User: The target is the DNA repair protein RadC from Negativicutes: MKYVQRYDIRLVRDGRIAVDATPIIRTPQDTLPVLEPELSELAYERFIALALSTKNHVIAVLPVSSGSLNASIVHPRELFQRAILANCASLILAHNHPSGDPAPSPEDLALTRKLIDAGLLLDIPVLDHIVLGYGRYVSFKERGLL

The starting binder is an antibody Fv: VH: QVQLKESGPGLVAPSQSLSITCTVSGFSLTDYSVNWVRQPPGKGLEWLGMILGDGDTHYNSALKSRLSISKDNSKSQVFLKMNSLHTDDTARYYCARNYGRPLKYWGQGTTLTVSS VL: DIQMTQSPASLSASVGETVTITCRASGNIDVYLAWYQQKQGKSPQLLVYYAKFLKDGVPSRFSGSGSGTQYSLKINSLQPEDFGSYYCQHSRTHPRTFGGGTKLEIK

Predicted starting complex, target first:
């Protein structure tokens, strides 16, 4: 008797985030109720994405990498497999700088460009990238860095 | 369920030292910061300081020389220590936990009276 | 250090009136400002955070606004349960300073 393997793919729900109201993203400030609990006060870098509906509601938080600051850990394949499975219309990228300085590094700029390009190909646009520091944040969109 | 409860000596003489304990439940002290806030009778809130999940501390600048915040992660306890007490340190002392940056979860507070 | 100047220090108003409480920061706090309500004999309770977001269960007659150095809390159509003390706090940097408070009393 011979067999052919049968596979399925799913997002695994690993938790939930308490929110006071469904976040609707119109400005970078609107991301703070979700991003600050996830990224604030970490001693290490964490990279996440917010999956948005066509009406800019946050429908999921997608963890992409944690621990090491290595930008090579954030790969378009890892981000977009999660985004596709979440059935989102668009993405907002976010990560923190444990140093407290939210200024994007050259590596952040290069990574963001790569992810934007991949999003355009997949018709899942990256709308912004938010970097959290100590009591400050930088929006790539606000800074004209997209 | 997130809970915080303060306990302390109630009455202390001037020039002595204070130790107040915040006992927490429903979260890990390695994951969240805890703040100390005090309120003198009939007056406003004064932020005293905080201890982060990694153990880093930040203090009110005016009180920094007299304050020490520490914790025991395994016992779920945060400690506020203050030296050289004055009668002006008479207040209700709260511990509170962030959710992100705002102080979403508060203890009931404990009263400290500094009196001869 | 950033100081928060809250005004007015006290305010008398009737049920059904609309009131506004303000906070001014001595330096830019972007939008890292929270508002707390404290009823007599109780712990403070979070109302508004990041300048404009309401905590779950806070009535929609409360609204926060502002950016940079100037912030406001507005309470439309005051209800009896709204009387008490109100405090702003920034969390942009350390120390995370509170405003001096506003006591809202029934007229």
């Amino acid at each position: 008797m011979k067999y052919v393997q049968r596979y399925d793919i799913r997002l695994v729900r690993d938790g939930r985030i308490a929110v006071d109201a469904t976040p609707i993203i119109r400005t970078p400030q609107d991301t703070l109720p979700v991003l600050e609990p996830e990224l604030s006060e970490l001693a290490y870098e964490r990279f996440i994405a917010l999956a948005l509906s066509t009406k800019n509601h946050v429908i999921a938080v997608l963890p992409v990498s944690s621990g090491s600051l290595n930008a090579s850990i954030v790969h378009p394949r890892e981000l977009f497999q999660r985004a596709i499975l979440a059935n989102c219309a668009s993405l907002i990228l976010a990560h923190n700088h444990p140093s407290g300085d939210p200024a994007p590094s050259p590596e952040d700029l290069a990574l963001t460009r790569k992810l934007i390009d991949a999003g355009l190909l997949l018709d899942i646009p990256v709308l912004d990238h938010i970097v959290l520091g100590y009591g400050r944040y930088v929006s790539f969109k606000e800074r004209g860095l997209l | 369920q997130v809970q915080l409860k303060e306990s302390g000596p109630g009455l202390v003489a001037p020039s002595q030292s204070l130790s107040i304990t915040c006992t927490v439940s429903g979260f890990s002290l390695t994951d969240y910061s805890v703040n100390w806030v005090r309120q003198p009778p009939g007056k406003g809130l004064e932020w005293l300081g905080m201890i982060l999940g990694d153990g880093d501390t930040h203090y009110n600048s005016a009180l920094k020389s007299r304050l020490s915040i520490s914790k025991d992660n395994s016992k779920s306890q945060v400690f506020l220590k203050m030296n050289s007490l004055h009668t002006d340190d008479t207040a209700r002392y709260y511990c509170a936990r962030n959710y992100g940056r705002p102080l979403k979860y508060w203890g009931q507070g404990t009263t400290l009276t500094v009196s001869s | 250090d950033i100081q928060m100047t809250q005004s007015p220090a006290s305010l008398s108003a009737s049920v059904g009136e609309t009131v506004t409480i303000t906070c001014r920061a001595s330096g830019n706090i972007d939008v890292y400002l929270a508002w707390y309500q404290q009823k007599q004999g109780k712990s403070p309770q979070l109302l508004v955070y990041y300048a404009k977001f309401l905590k779950d269960g806070v009535p929609s007659r409360f609204s926060g606004s502002g950016s940079g150095t100037q912030y406001s809390l507005k309470i439309n159509s005051l209800q009896p349960e709204d009387f008490g003390s109100y405090y702003c706090q920034h969390s942009r940097t350390h120390p995370r300073t509170f405003g001096g408070g506003t006591k809202l009393e029934i007229k």

Where is the site?

Expert: It spans the target's helical residues from Gln29 to Pro37, loop residues including Ala18, Asp20, Ser40 and Glu41, and the stretch from Leu132 to Tyr137. All structures and binding effects here are computed, not measured. Numbering runs sequentially along each chain, without an antibody numbering scheme. Each mutant is compared with the reference, the best design so far.

User: Evaluate the effect of heavy N98S/K104R on affinity for the target.

Expert: Predicted affinity increases. In CDR-H3, heavy Lys104 only grazes target Asp20, whereas arginine forms a salt bridge with it, and light Lys55 stops packing against that aspartate. Heavy residue 98 stays at the fringe of target Glu41. Arginine's broad, charged tip plausibly explains the gain, but neither substitution is tested alone. Both enter the reference.

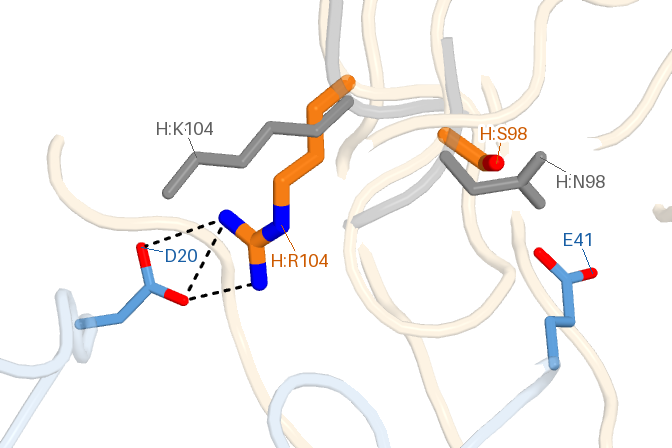
Heavy N98S/K104R beside target Asp20 and Glu41, with old side chains gray, new ones orange and target residues blue. Throughout, dashed lines are the polar contacts of just the one model drawn; only those that persist from model to model count as bonds in the text.

User: Sort light S91R into one of three bins: stronger binder, weaker binder, or no change.

Expert: Weaker binder, as modelled. Neither serine nor arginine at this CDR-L3 position keeps a consistent contact with the target, so the contacts do not explain the loss. Light Ser91 stays.

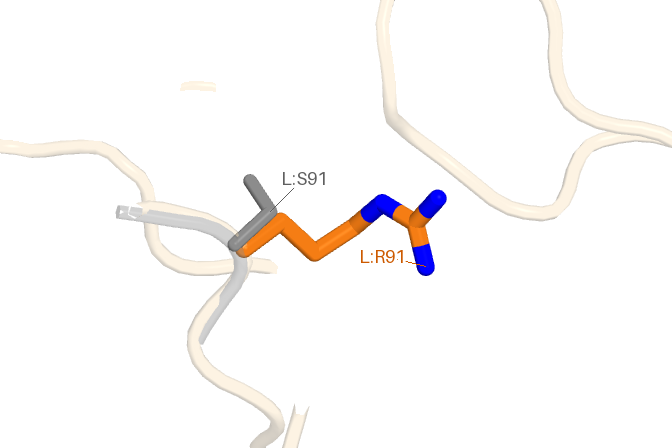
Light S91R, with no target residue close enough to be drawn.

User: Does heavy L52E improve binding to the target?

Expert: No, it makes predicted binding much worse. Heavy Leu52 in CDR-H2 rests against target Glu41, and the mutant cannot be placed reliably on the target. A likely reason is repulsion between neighboring carboxylates. The reference keeps leucine.

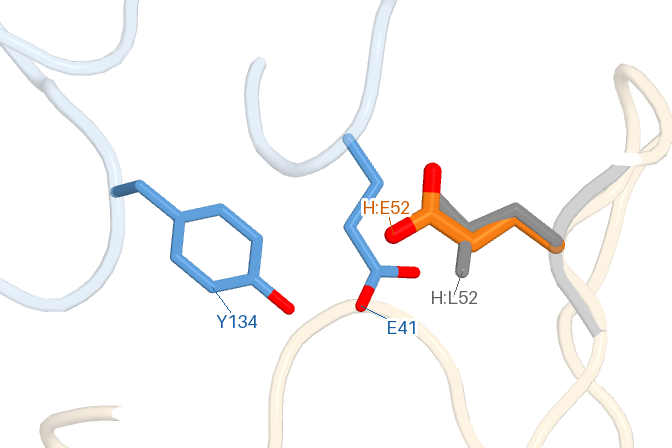
Heavy L52E overlaid on the reference pose, with target Glu41 and Tyr134.

User: Is heavy S98A/light Y50W better, worse, or the same as the reference?

Expert: Far worse in the prediction. Light Tyr50 in CDR-L2 lies against target Leu32, Pro33 and Glu36, and its backbone hydrogen-bonds to target Gln29. Heavy Ser98 hardly reaches target Glu41. The mutant has no dependable binding arrangement. Tryptophan may be too bulky against the helix, though the two effects cannot be separated. Neither substitution is kept.

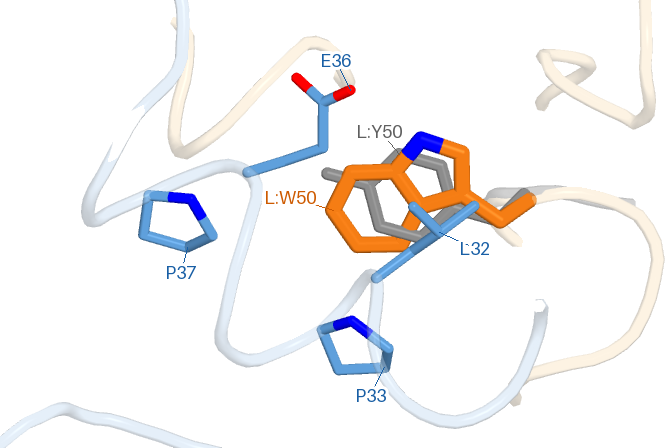
Light Y50W with target Leu32, Pro33, Glu36 and Pro37.

User: Is binding worse or better with heavy R101L?

Expert: Better, as computed. Heavy Arg101 in CDR-H3 packs against target Glu36 and forms a salt bridge with it. Leucine instead nestles against target Ser40, Glu41 and Tyr134, while light Arg92 loses its packing on target Gly135. An exposed salt bridge competes with water, so covering this patch with a nonpolar side chain may be worth more. Heavy Leu101 joins the reference.

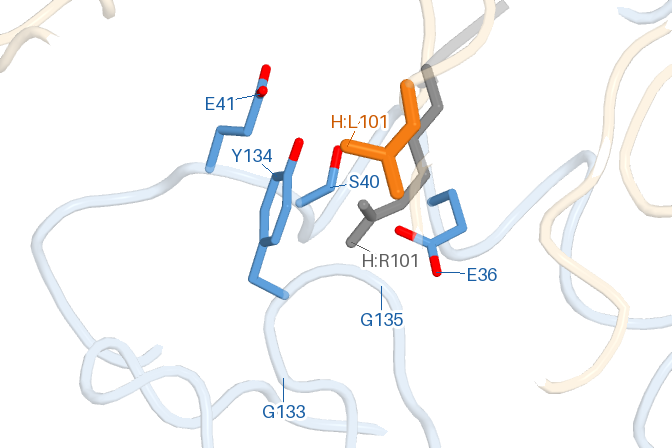
Heavy R101L with target Glu36, Ser40, Glu41 and Tyr134.

User: What effect does light T93E have on affinity?

Expert: Predicted affinity falls sharply. Light Thr93 in CDR-L3 only brushes target Tyr134, and with glutamate no convincing complex emerges. That slight contact explains little, although added negative charge may be unwelcome at a site already rich in acids. Threonine stays.

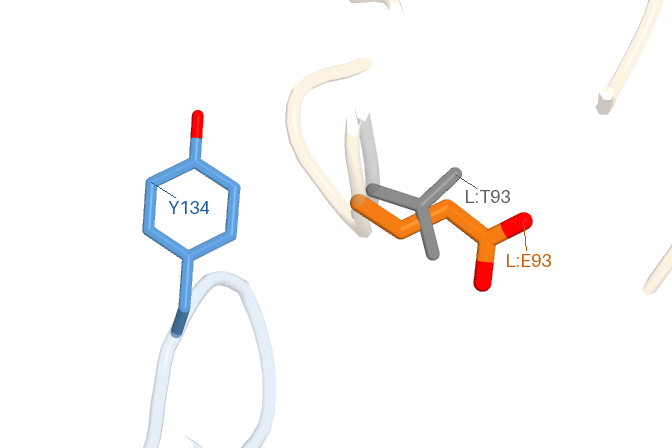
Light T93E overlaid on the reference pose, with target Tyr134.

User: Is heavy S33R/light D56H a stronger binder, a weaker binder, or no change?

Expert: Essentially no change is predicted. Heavy Ser33 in CDR-H1 hydrogen-bonds to target Glu41. Arginine packs against that glutamate, forms a salt bridge with it and hydrogen-bonds to the backbone of target Ser40. However, heavy Leu101 loses its packing against both residues, which may cancel the gain. In CDR-L2, light His56 keeps aspartate's packing and backbone hydrogen bond with target Asp20. Neither substitution is carried forward.

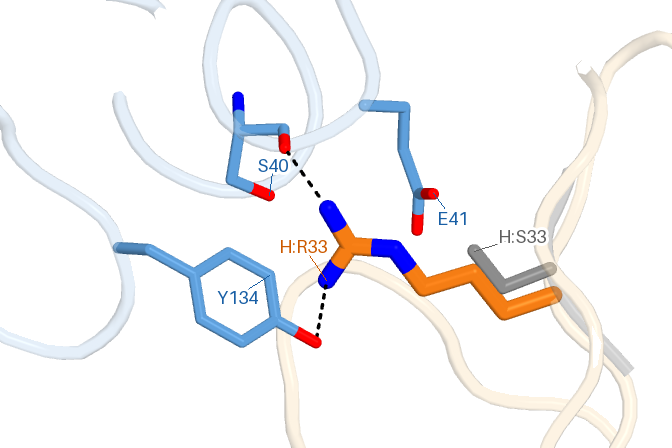
Heavy S33R with target Ser40, Glu41 and Tyr134.

User: Does light K55N/H94W improve binding?

Expert: No, modelled binding is far worse. Light Lys55 in CDR-L2 scarcely meets target Asp20, while light His94 in CDR-L3 packs against and hydrogen-bonds to target Tyr134. The mutant's placement is uncertain. Tryptophan could crowd the tyrosine, or losing a positive charge near the aspartate could hurt. The reference is unchanged.

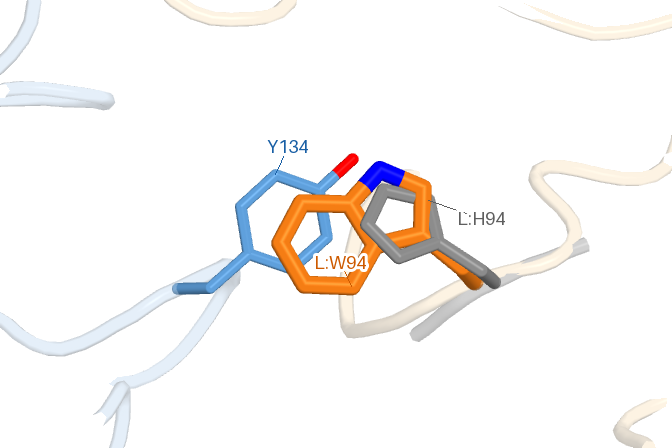
Light H94W overlaid on the reference pose, with target Tyr134.

User: Can you tell me whether light H94R is better, worse, or the same as the reference?

Expert: Better, by prediction. Arginine gives up histidine's hydrogen bond to target Tyr134 but still packs against it, and adds a salt bridge with target Glu41. Its long, flexible side chain seems able to lie along the ring while bringing a charge to the acid. Light Arg94 enters the reference.

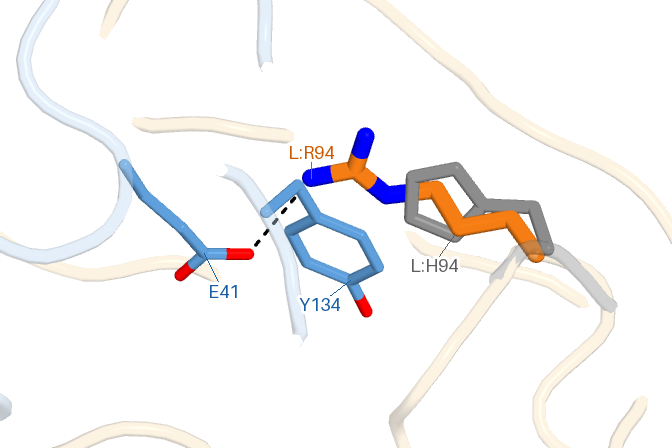
Light H94R with target Glu41 and Tyr134.

User: Is binding worse or better with light A51V?

Expert: Neither; it is computed to be about the same. Alanine and valine at this CDR-L2 position both just skim target Gln29. Packing is lost between light Tyr32 and target Leu32, and between light Lys52 and target Gln29, at no evident cost. Alanine stays.

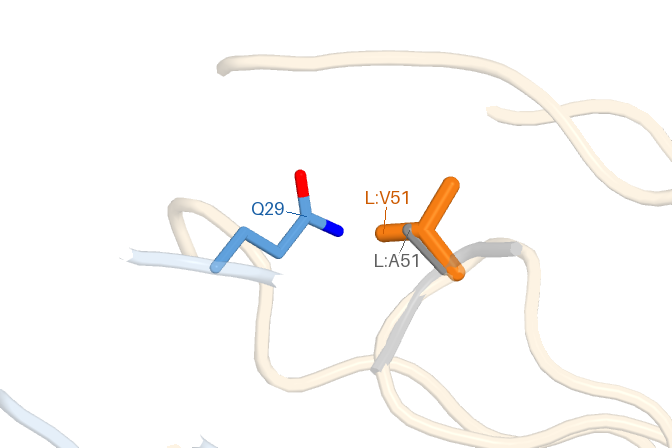
Light A51V with target Gln29.

User: Evaluate the effect of light D30G/V31A on affinity.

Expert: There is no discernible effect on predicted affinity. In CDR-L1, glycine loses light Asp30's faint contact with target Tyr137, and alanine reduces light Val31's packing against target Gln29 to a graze. These contacts appear dispensable, at least when trimmed together. The reference stands.

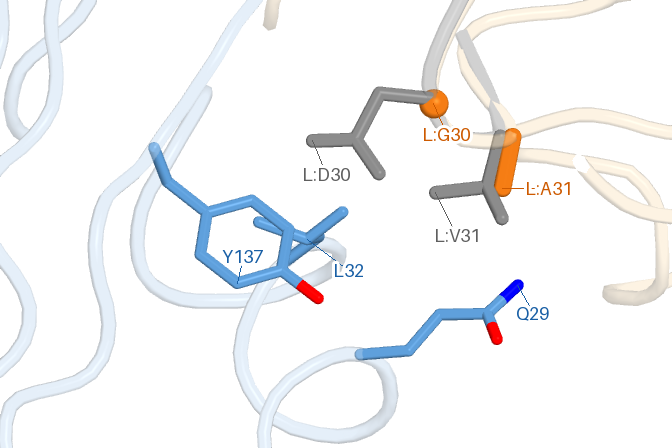
Light D30G/V31A with target Gln29, Leu32 and Tyr137.

User: Which bin fits light T93F: stronger binder, weaker binder, or no change?

Expert: No appreciable change, as modelled. Like threonine, phenylalanine makes only glancing contact with target Tyr134. Since a large ring is tolerated, glutamate's earlier penalty here probably reflects charge more than size. Threonine is retained.

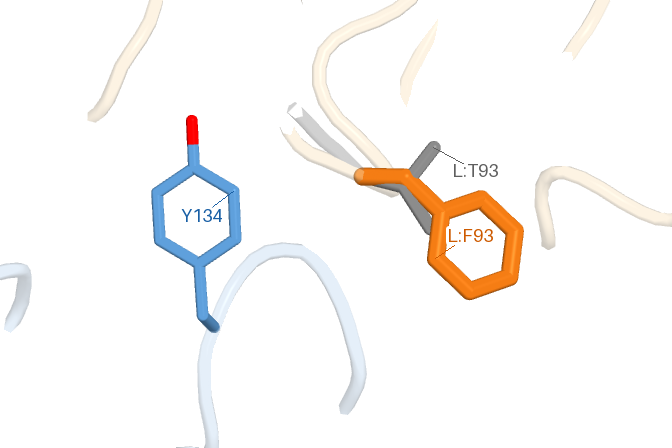
Light T93F with target Tyr134.

User: Does heavy G53A improve binding?

Expert: No, it is predicted to be roughly neutral. Neither residue at this CDR-H2 position holds a lasting contact with the target. Neighboring heavy Leu52 regains packing against target Glu41, without apparent benefit. Glycine stays.

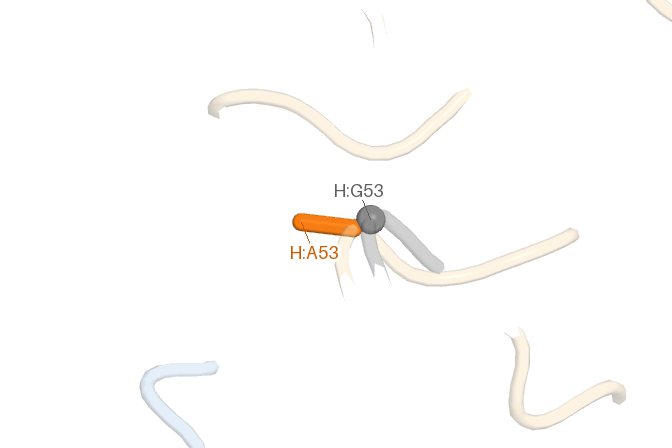
Heavy G53A, with no target residue near enough to be drawn.

User: Is light R96Y better, worse, or the same as the reference?

Expert: Far worse, as computed. Light Arg96 in CDR-L3 only grazes target Tyr134 in the reference, yet the mutant yields no trustworthy complex, so that contact does not explain the drop. In the starting design this arginine forms a salt bridge with target Glu41, and its charge may still help, or it may support the loop's shape. Arginine stays.

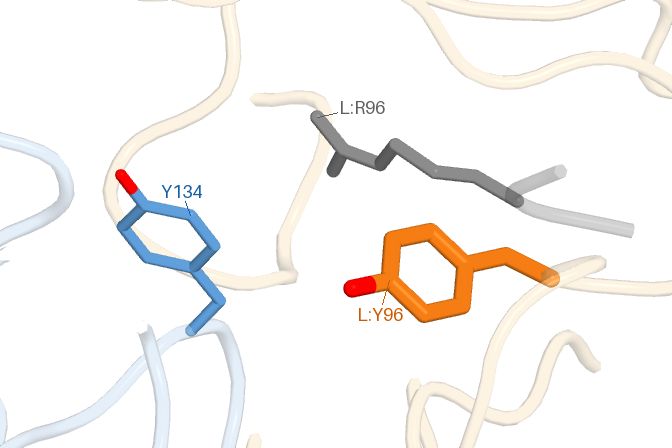
Light R96Y with target Tyr134.

User: Which design is best overall?

Expert: The one carrying heavy N98S/R101L/K104R and light H94R. It is predicted to bind far better than the start, and its interface is modelled with confidence.

Its sequence is: VH: QVQLKESGPGLVAPSQSLSITCTVSGFSLTDYSVNWVRQPPGKGLEWLGMILGDGDTHYNSALKSRLSISKDNSKSQVFLKMNSLHTDDTARYYCARSYGLPLRYWGQGTTLTVSS VL: DIQMTQSPASLSASVGETVTITCRASGNIDVYLAWYQQKQGKSPQLLVYYAKFLKDGVPSRFSGSGSGTQYSLKINSLQPEDFGSYYCQHSRTRPRTFGGGTKLEIK

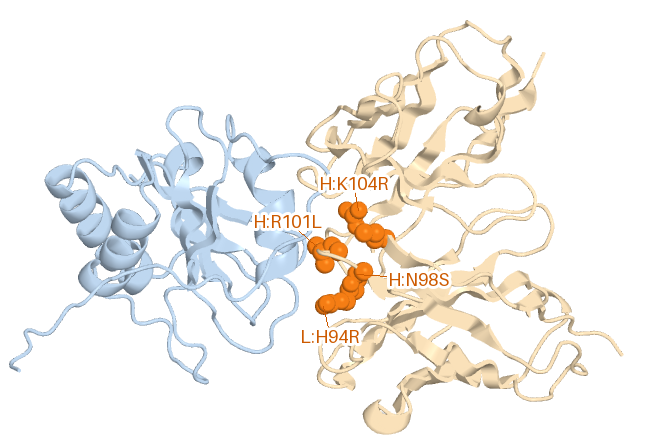
The whole final complex, with the target pale blue, the binder pale orange and side chains that differ from the start as orange spheres.

User: What does this target want from a binder?

Expert: The predictions favor arginine at light 94 for target Glu41, and nonpolar leucine at heavy 101 against target Ser40, Glu41 and Tyr134. They also favor heavy Arg104 facing target Asp20, tested only together with heavy Ser98.

Aromatic side chains carry much of the remaining modelled interface. Light Tyr32, Tyr49, Tyr50 and Phe53 cover the target's helical stretch, and heavy Tyr99 meets target Ala18 and Pro37. Heavy Ser33 hydrogen-bonds to target Glu41, and light Lys52 pairs with target Asp30.

The predictions disfavor glutamate at heavy 52 or light 93, arginine at light 91 and tyrosine in place of light Arg96. Tryptophan at light 50 or 94 is suspect, though each appears only in a double mutant. Positive charge is not favored everywhere: it seems to help where it reaches a target acid while preserving the packing around target Glu41 and Tyr134.